# Mutating a minibinder against RNA polymerase sigma factor SigX

The target was RNA polymerase sigma factor SigX from an uncultured Blautia species.

Target sequence: MNNAEFQEFYEKYYEFSTRIANKIVKSHVVAEDISQETFFNLYKIKDALDCSSELRLQGLVAKAAVNKARDYLRKNYTKREIFQMDQIGQEKYLESVEDQFLDVEKKKYMFKALENLRKKNKKNYEIYVAIKILDIPPERVALVYKMSKNNVNNRIYRTKQWLMEEYTRIYDSFG

Starting binder sequence: DDDEEEQREFILVAIASFWASEAALFKGNEEKAREFQDILLRLLSGDITPEEAGEQLQEAEKSL

All structures and binding changes described here were computed, and none was measured.

## Phe18Val and Leu40Met

The model suggested that Phe18Val with Leu40Met severely hindered recognition of the target. In the binder's first helix, Phe18 had rested against target Val129 and Ile133; the shorter valine touched Val129 and Leu134 but missed Ile133. In the second helix, methionine only grazed the target Leu134 that Leu40 had packed against. Either loss could have mattered, and the starting design remained the reference.

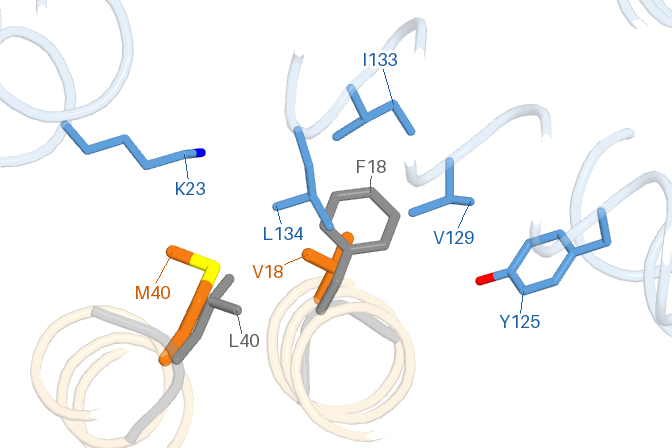
Phe18Val and Leu40Met near target Lys23, Val129, Ile133 and Leu134, with old side chains gray, new ones orange and target residues blue. The close-ups each come from a single predicted structure, whose polar contacts are dashed; the text follows the consensus of the predictions, so the two can differ.

## Phe10His and Glu22Pro

Phe10His with Glu22Pro was predicted to weaken the interface greatly. Phe10 had lain against target Leu55 and Ile136, and Glu22 against target Phe111, but the mutant could not be placed reliably. Histidine is polar for such a greasy site, and proline probably disrupted the first helix.

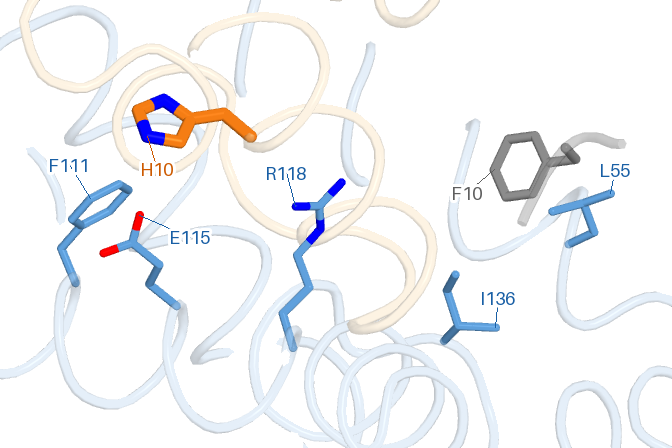
Phe10His, overlaid on the earlier pose, with target Leu55 and Ile136.

## Glu4Leu and Ala23Ile

In the Glu4Leu, Ala23Ile mutant, predicted binding was far stronger than in the reference. Near the start of the first helix, Glu4 had only brushed target Leu143, whereas leucine packed against both Leu143 and Val144. Ile23 kept alanine's partner, target Phe111, with a larger side chain. Binder Ile15 and Trp19 also picked up target Tyr125 and Leu114, respectively. Added hydrophobic burial was the likely benefit, though neither mutation could be credited alone. This mutant became the reference.

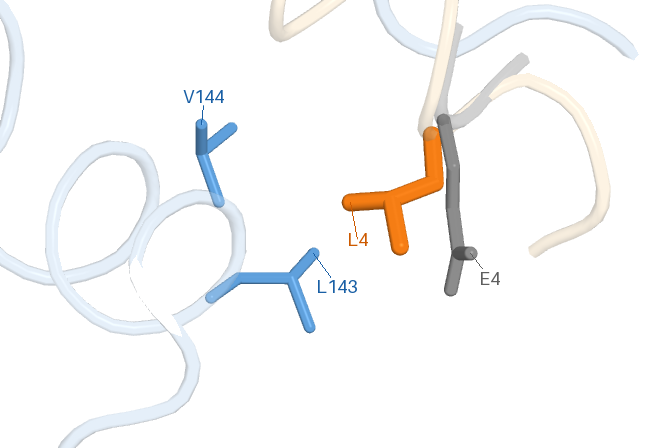
Glu4Leu with target Leu143 and Val144, the old binder overlaid on the new pose.

## Asp3Glu and Leu40Pro

With Asp3Glu and Leu40Pro applied, binding was expected to fall sharply. Glu3 gave up aspartate's contact with target Ser53, and Pro40 lost target Leu134. The second helix made new contacts through Leu41 and Leu44, but binder Gln7 lost its hydrogen bond to target Arg140. Proline may have distorted that helix and unsettled the wider fit.

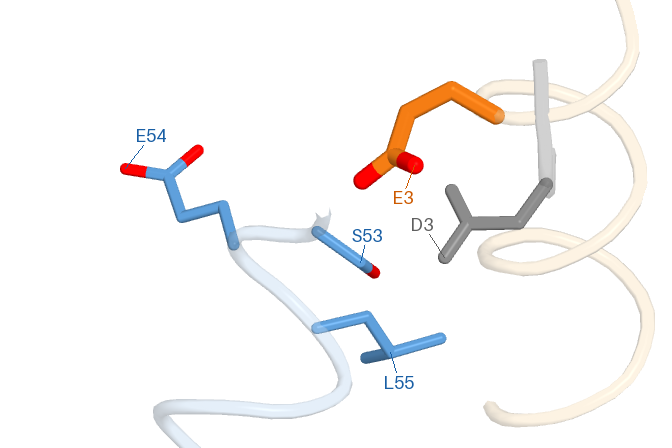
Asp3Glu beside target Ser53, Glu54 and Leu55.

## Asp3Tyr, Gln7Asp and Phe18Leu

Following Asp3Tyr, Gln7Asp and Phe18Leu, the complex showed badly impaired binding in the model. These first-helix positions had engaged target Ser53, Arg140 and the Val129, Ile133 and Leu134 patch, respectively. No dependable pose emerged to apportion blame, although leucine, like valine earlier, removed the aromatic ring at binder position 18.

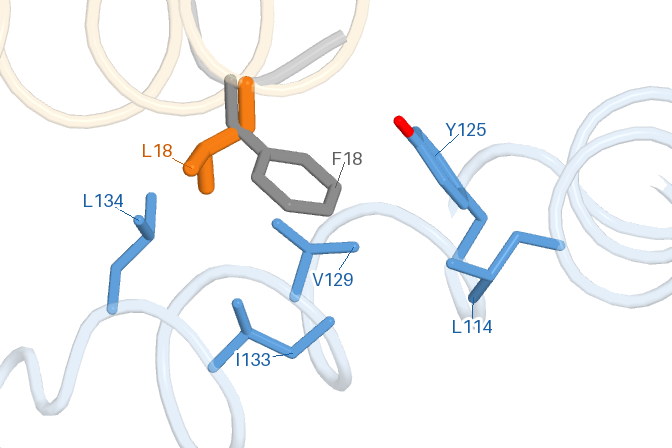
Phe18Leu, overlaid on the earlier pose, with target Val129, Ile133 and Leu134.

## Glu22Lys and Leu44Ala

The model indicated that Glu22Lys with Leu44Ala strongly hindered recognition. Lys22 still lay against target Phe111, and binder position 44 touched the target only lightly before and after. Binder Phe26 lost target Lys112, perhaps reflecting the added positive charge nearby, but the contacts hardly explained so large a drop.

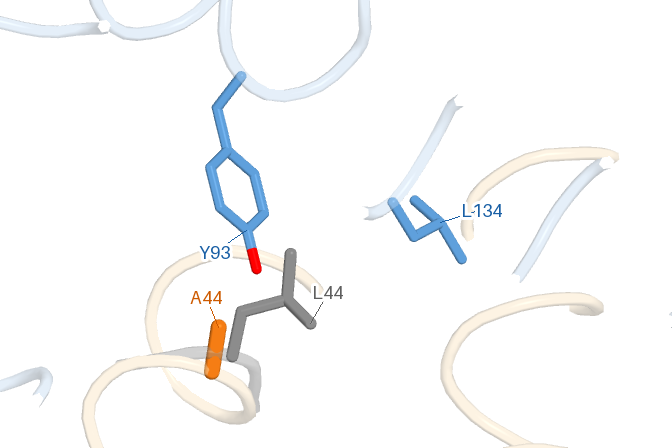
Leu44Ala with target Tyr93 and Leu134.

## Ile11Phe and Trp19Asp

Ile11Phe with Trp19Asp greatly weakened the modelled interface. Ile11 had nestled among target Ile136, Val141 and Val144, while Trp19 had spanned target Phe111, Leu114, Glu115, Arg118 and Tyr125. The mutant had no convincing pose. Phenylalanine may have crowded the first site, and aspartate replaced a broad ring with a short acid near target Glu115.

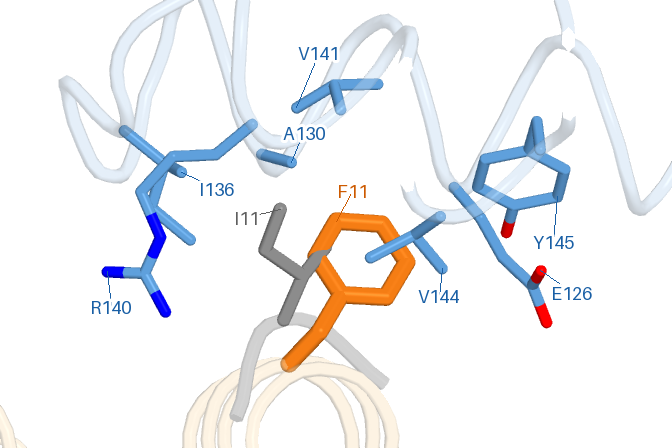
Ile11Phe among target Ile136, Val141 and Val144.

## Ile11Phe and Phe26Ile

In the Ile11Phe, Phe26Ile mutant, computed binding was far weaker than in the reference. Phe26 had covered target Lys108, Phe111 and Lys112, a spread that isoleucine would struggle to reach. Again the pose was uncertain, casting suspicion on the shared Ile11Phe without isolating it.

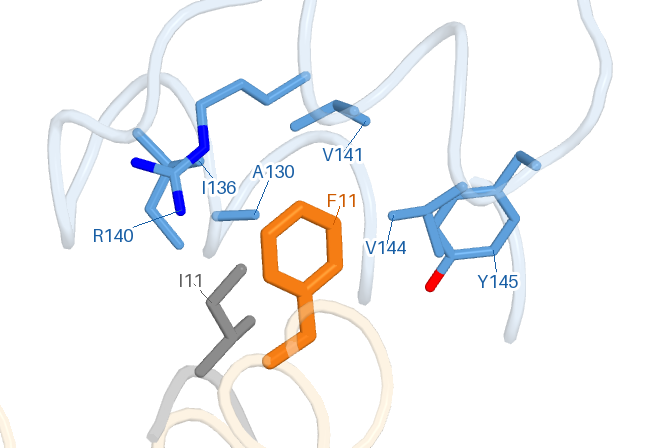
Ile11Phe with target Ala130, Ile136, Val141 and Val144.

## Gln7Arg and Arg8Phe

With Gln7Arg and Arg8Phe applied, predicted binding was much reduced. Gln7 had hydrogen-bonded to target Arg140, and Arg8 had leaned on target Val144. The binder now adopted a different pose, with Arg7 bonded to the backbone of target Ile24 and Phe8 against target Met85 and Ile88. Repulsion between Arg7 and target Arg140 may have disfavored the original site.

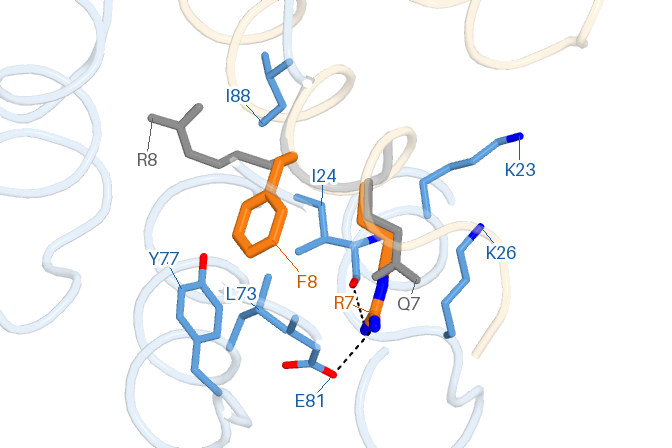
Gln7Arg and Arg8Phe with target Ile24, Lys26 and Ile88, the old binder overlaid on the new pose.

## Leu4Trp and Arg8Ser

Following Leu4Trp and Arg8Ser, the modelled complex showed impaired binding. Trp4 traded leucine's packing on target Leu143 and Val144 for a hydrogen bond to the Val144 backbone and contact with Lys146. Ser8 scarcely reached Val144, and the pose shifted. The new bond apparently did not repay the lost nonpolar cover.

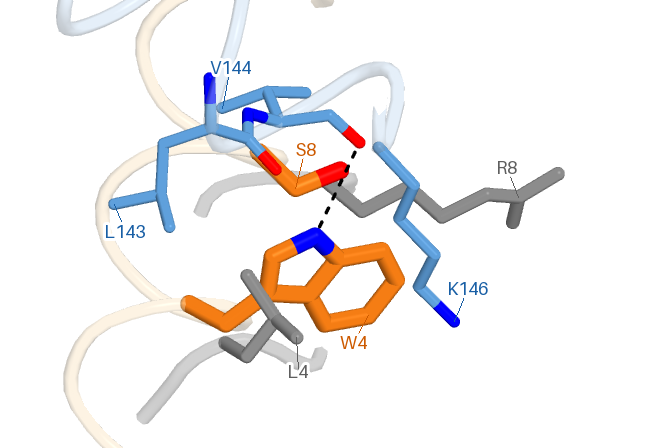
Leu4Trp and Arg8Ser beside target Leu143, Val144 and Lys146.

## Arg8Asp and Ile11Phe

The model suggested that Arg8Asp with Ile11Phe severely hindered recognition. Both original side chains had packed on target Val144, and aspartate lacks arginine's long aliphatic stem. As with every Ile11Phe mutant, no trustworthy pose was found.

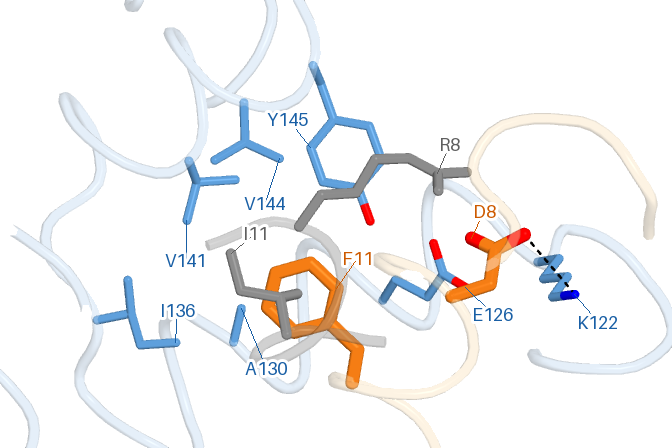
Arg8Asp and Ile11Phe near target Ile136, Val141 and Val144.

## Trp19Gln and Ser21Ile

Trp19Gln with Ser21Ile was predicted to weaken the interface. Glutamine kept only glancing contact with target Arg118 and Tyr125, and Ile21, replacing a serine with no consistent partner, merely brushed target Leu94. Binder Glu22 gained a hydrogen bond to target Tyr125, but binder Ile15 and Ile23 lost packing. Nothing here seemed to make up for the missing tryptophan.

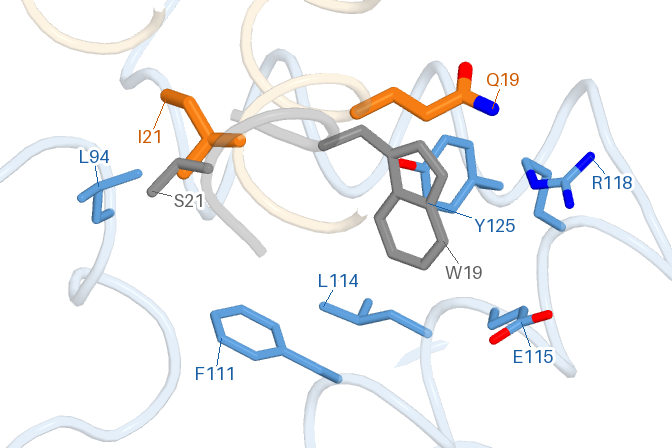
Trp19Gln and Ser21Ile with target Leu94, Arg118 and Tyr125.

## Asp3Glu, Phe10Leu and Glu22Phe

In the Asp3Glu, Phe10Leu, Glu22Phe mutant, predicted binding was much weaker than in the reference. Glu3 added a hydrogen bond to target Ser53, and Phe22 reached target Leu114 as well as Phe111. However, Leu10 lost target Ile136 and barely met Leu55, while binder Phe26 lost target Lys112. Those losses may have outweighed the gains.

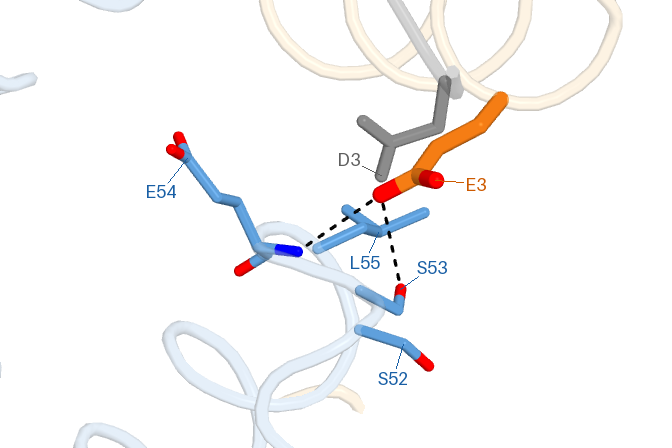
Asp3Glu beside target Ser52, Ser53, Glu54 and Leu55.

## Phe10Leu and Ile15Leu

With Phe10Leu and Ile15Leu applied, binding was expected to decline. Leu10 held neither target Leu55 nor Ile136, and Leu15 exchanged target Tyr125 for Ala130 while keeping Glu126 and Val129. The pose shifted, and binder Gln7 lost its hydrogen bond to target Arg140. Leucine again looked too small to stand in for Phe10.

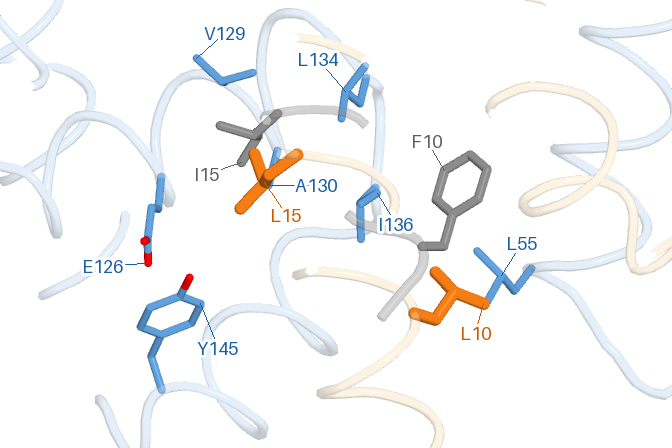
Phe10Leu and Ile15Leu with target Leu55, Glu126, Val129, Ala130 and Ile136.

## Leu12Ala, Phe26Met and Pro50Glu

Following Leu12Ala, Phe26Met and Pro50Glu, computed binding was heavily impaired. Met26 kept target Lys108 and Phe111 but lost Lys112. Ala12 and, in the third helix, Glu50 shed their predecessors' light target contacts. Binder Gln7, Ile15 and Ile23 each lost an interaction too, suggesting a general loosening of the first helix against the target.

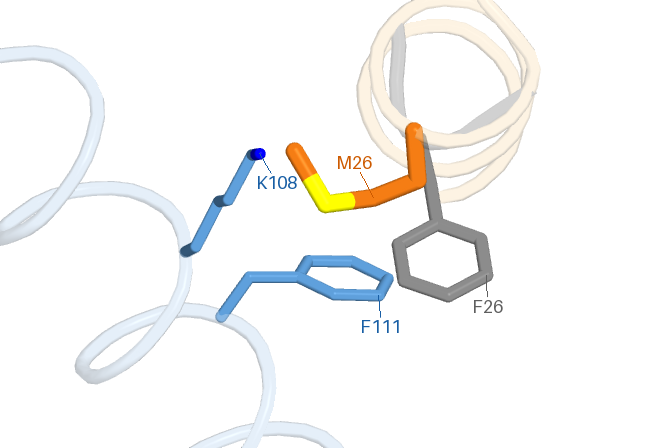
Phe26Met with target Lys108 and Phe111, the old binder overlaid on the new pose.

## Phe18Tyr, Trp19Arg and Gly54Ala

The model suggested that Phe18Tyr, Trp19Arg and Gly54Ala together enhanced recognition. Tyr18 preserved the ring's packing on target Val129, Ile133 and Leu134. Arg19 surrendered much of tryptophan's packing but formed a salt bridge with target Glu115, and still lay against target Arg118 despite their like charges. That bridge could be the compensation that the aspartate and glutamine mutants lacked. Binder position 54 had no lasting target contact either way, though alanine may have steadied the third helix. All three mutations were carried into the new reference, their separate contributions unresolved.

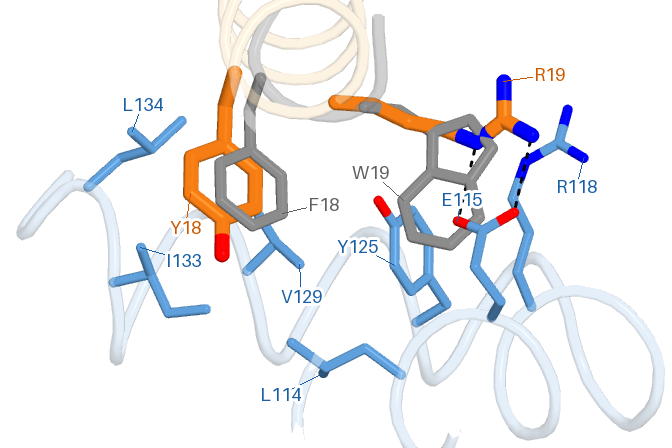
Phe18Tyr and Trp19Arg with target Glu115, Arg118, Val129, Ile133 and Leu134.

## Glu6Met, Gln7Trp and Ile11Trp

Glu6Met, Gln7Trp and Ile11Trp together greatly weakened the predicted interface. Met6 stayed on target Leu55. Trp7 spread from target Leu55 to Arg140 but lost glutamine's hydrogen bond, and Trp11 added target Arg140 and Tyr145 to isoleucine's partners. More contact did not mean a better fit; the lost bond or crowding at binder position 11 may have been responsible.

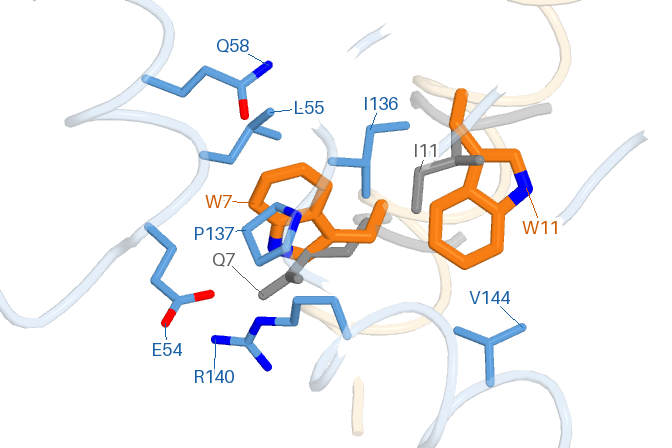
Gln7Trp and Ile11Trp with target Leu55, Gln58, Ile136, Arg140 and Val144.

## What SigX wants from a binder

The best design carried Glu4Leu, Phe18Tyr, Trp19Arg, Ala23Ile and Gly54Ala. Its interface was modelled with confidence, and its predicted binding was far better than at the start.

Final binder sequence: DDDLEEQREFILVAIASYRASEIALFKGNEEKAREFQDILLRLLSGDITPEEAAEQLQEAEKSL

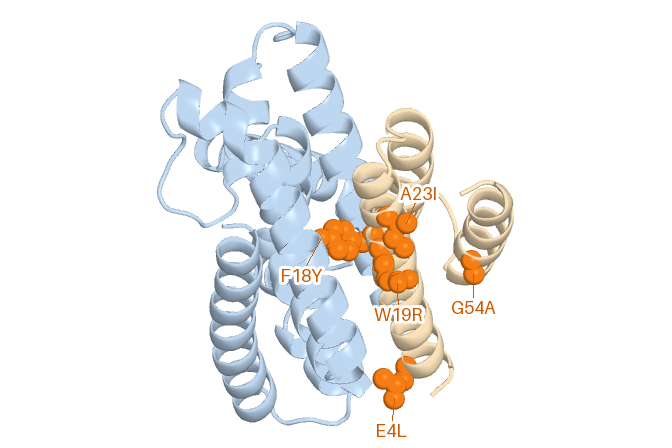
The final complex, with the target pale blue, the binder pale orange and side chains that differ from the start as orange spheres.

The predictions favored a first helix laid along the target's hydrophobic patches, although every mutation came in combination, so individual preferences remain inferences. At one end, binder Leu4, the stem of Arg8 and a compact Ile11 covered target Val144 and its neighbors, while Gln7 hydrogen-bonded to target Arg140. Aromatic rings were favored at binder position 10, against target Leu55 and Ile136; at 18, against target Val129, Ile133 and Leu134; and at 26, beside Ile23 on target Phe111. Binder position 19 suited tryptophan or an arginine paired with target Glu115. Beyond that helix, binder Leu40 packed on target Leu134, and binder Asp47 formed a salt bridge with target Lys63.

The predictions argued against prolines within the binding helices, aromatic bulk at binder position 11, replacing Gln7 or Glu22, and trading the rings at 10, 18 or 26 for aliphatic side chains.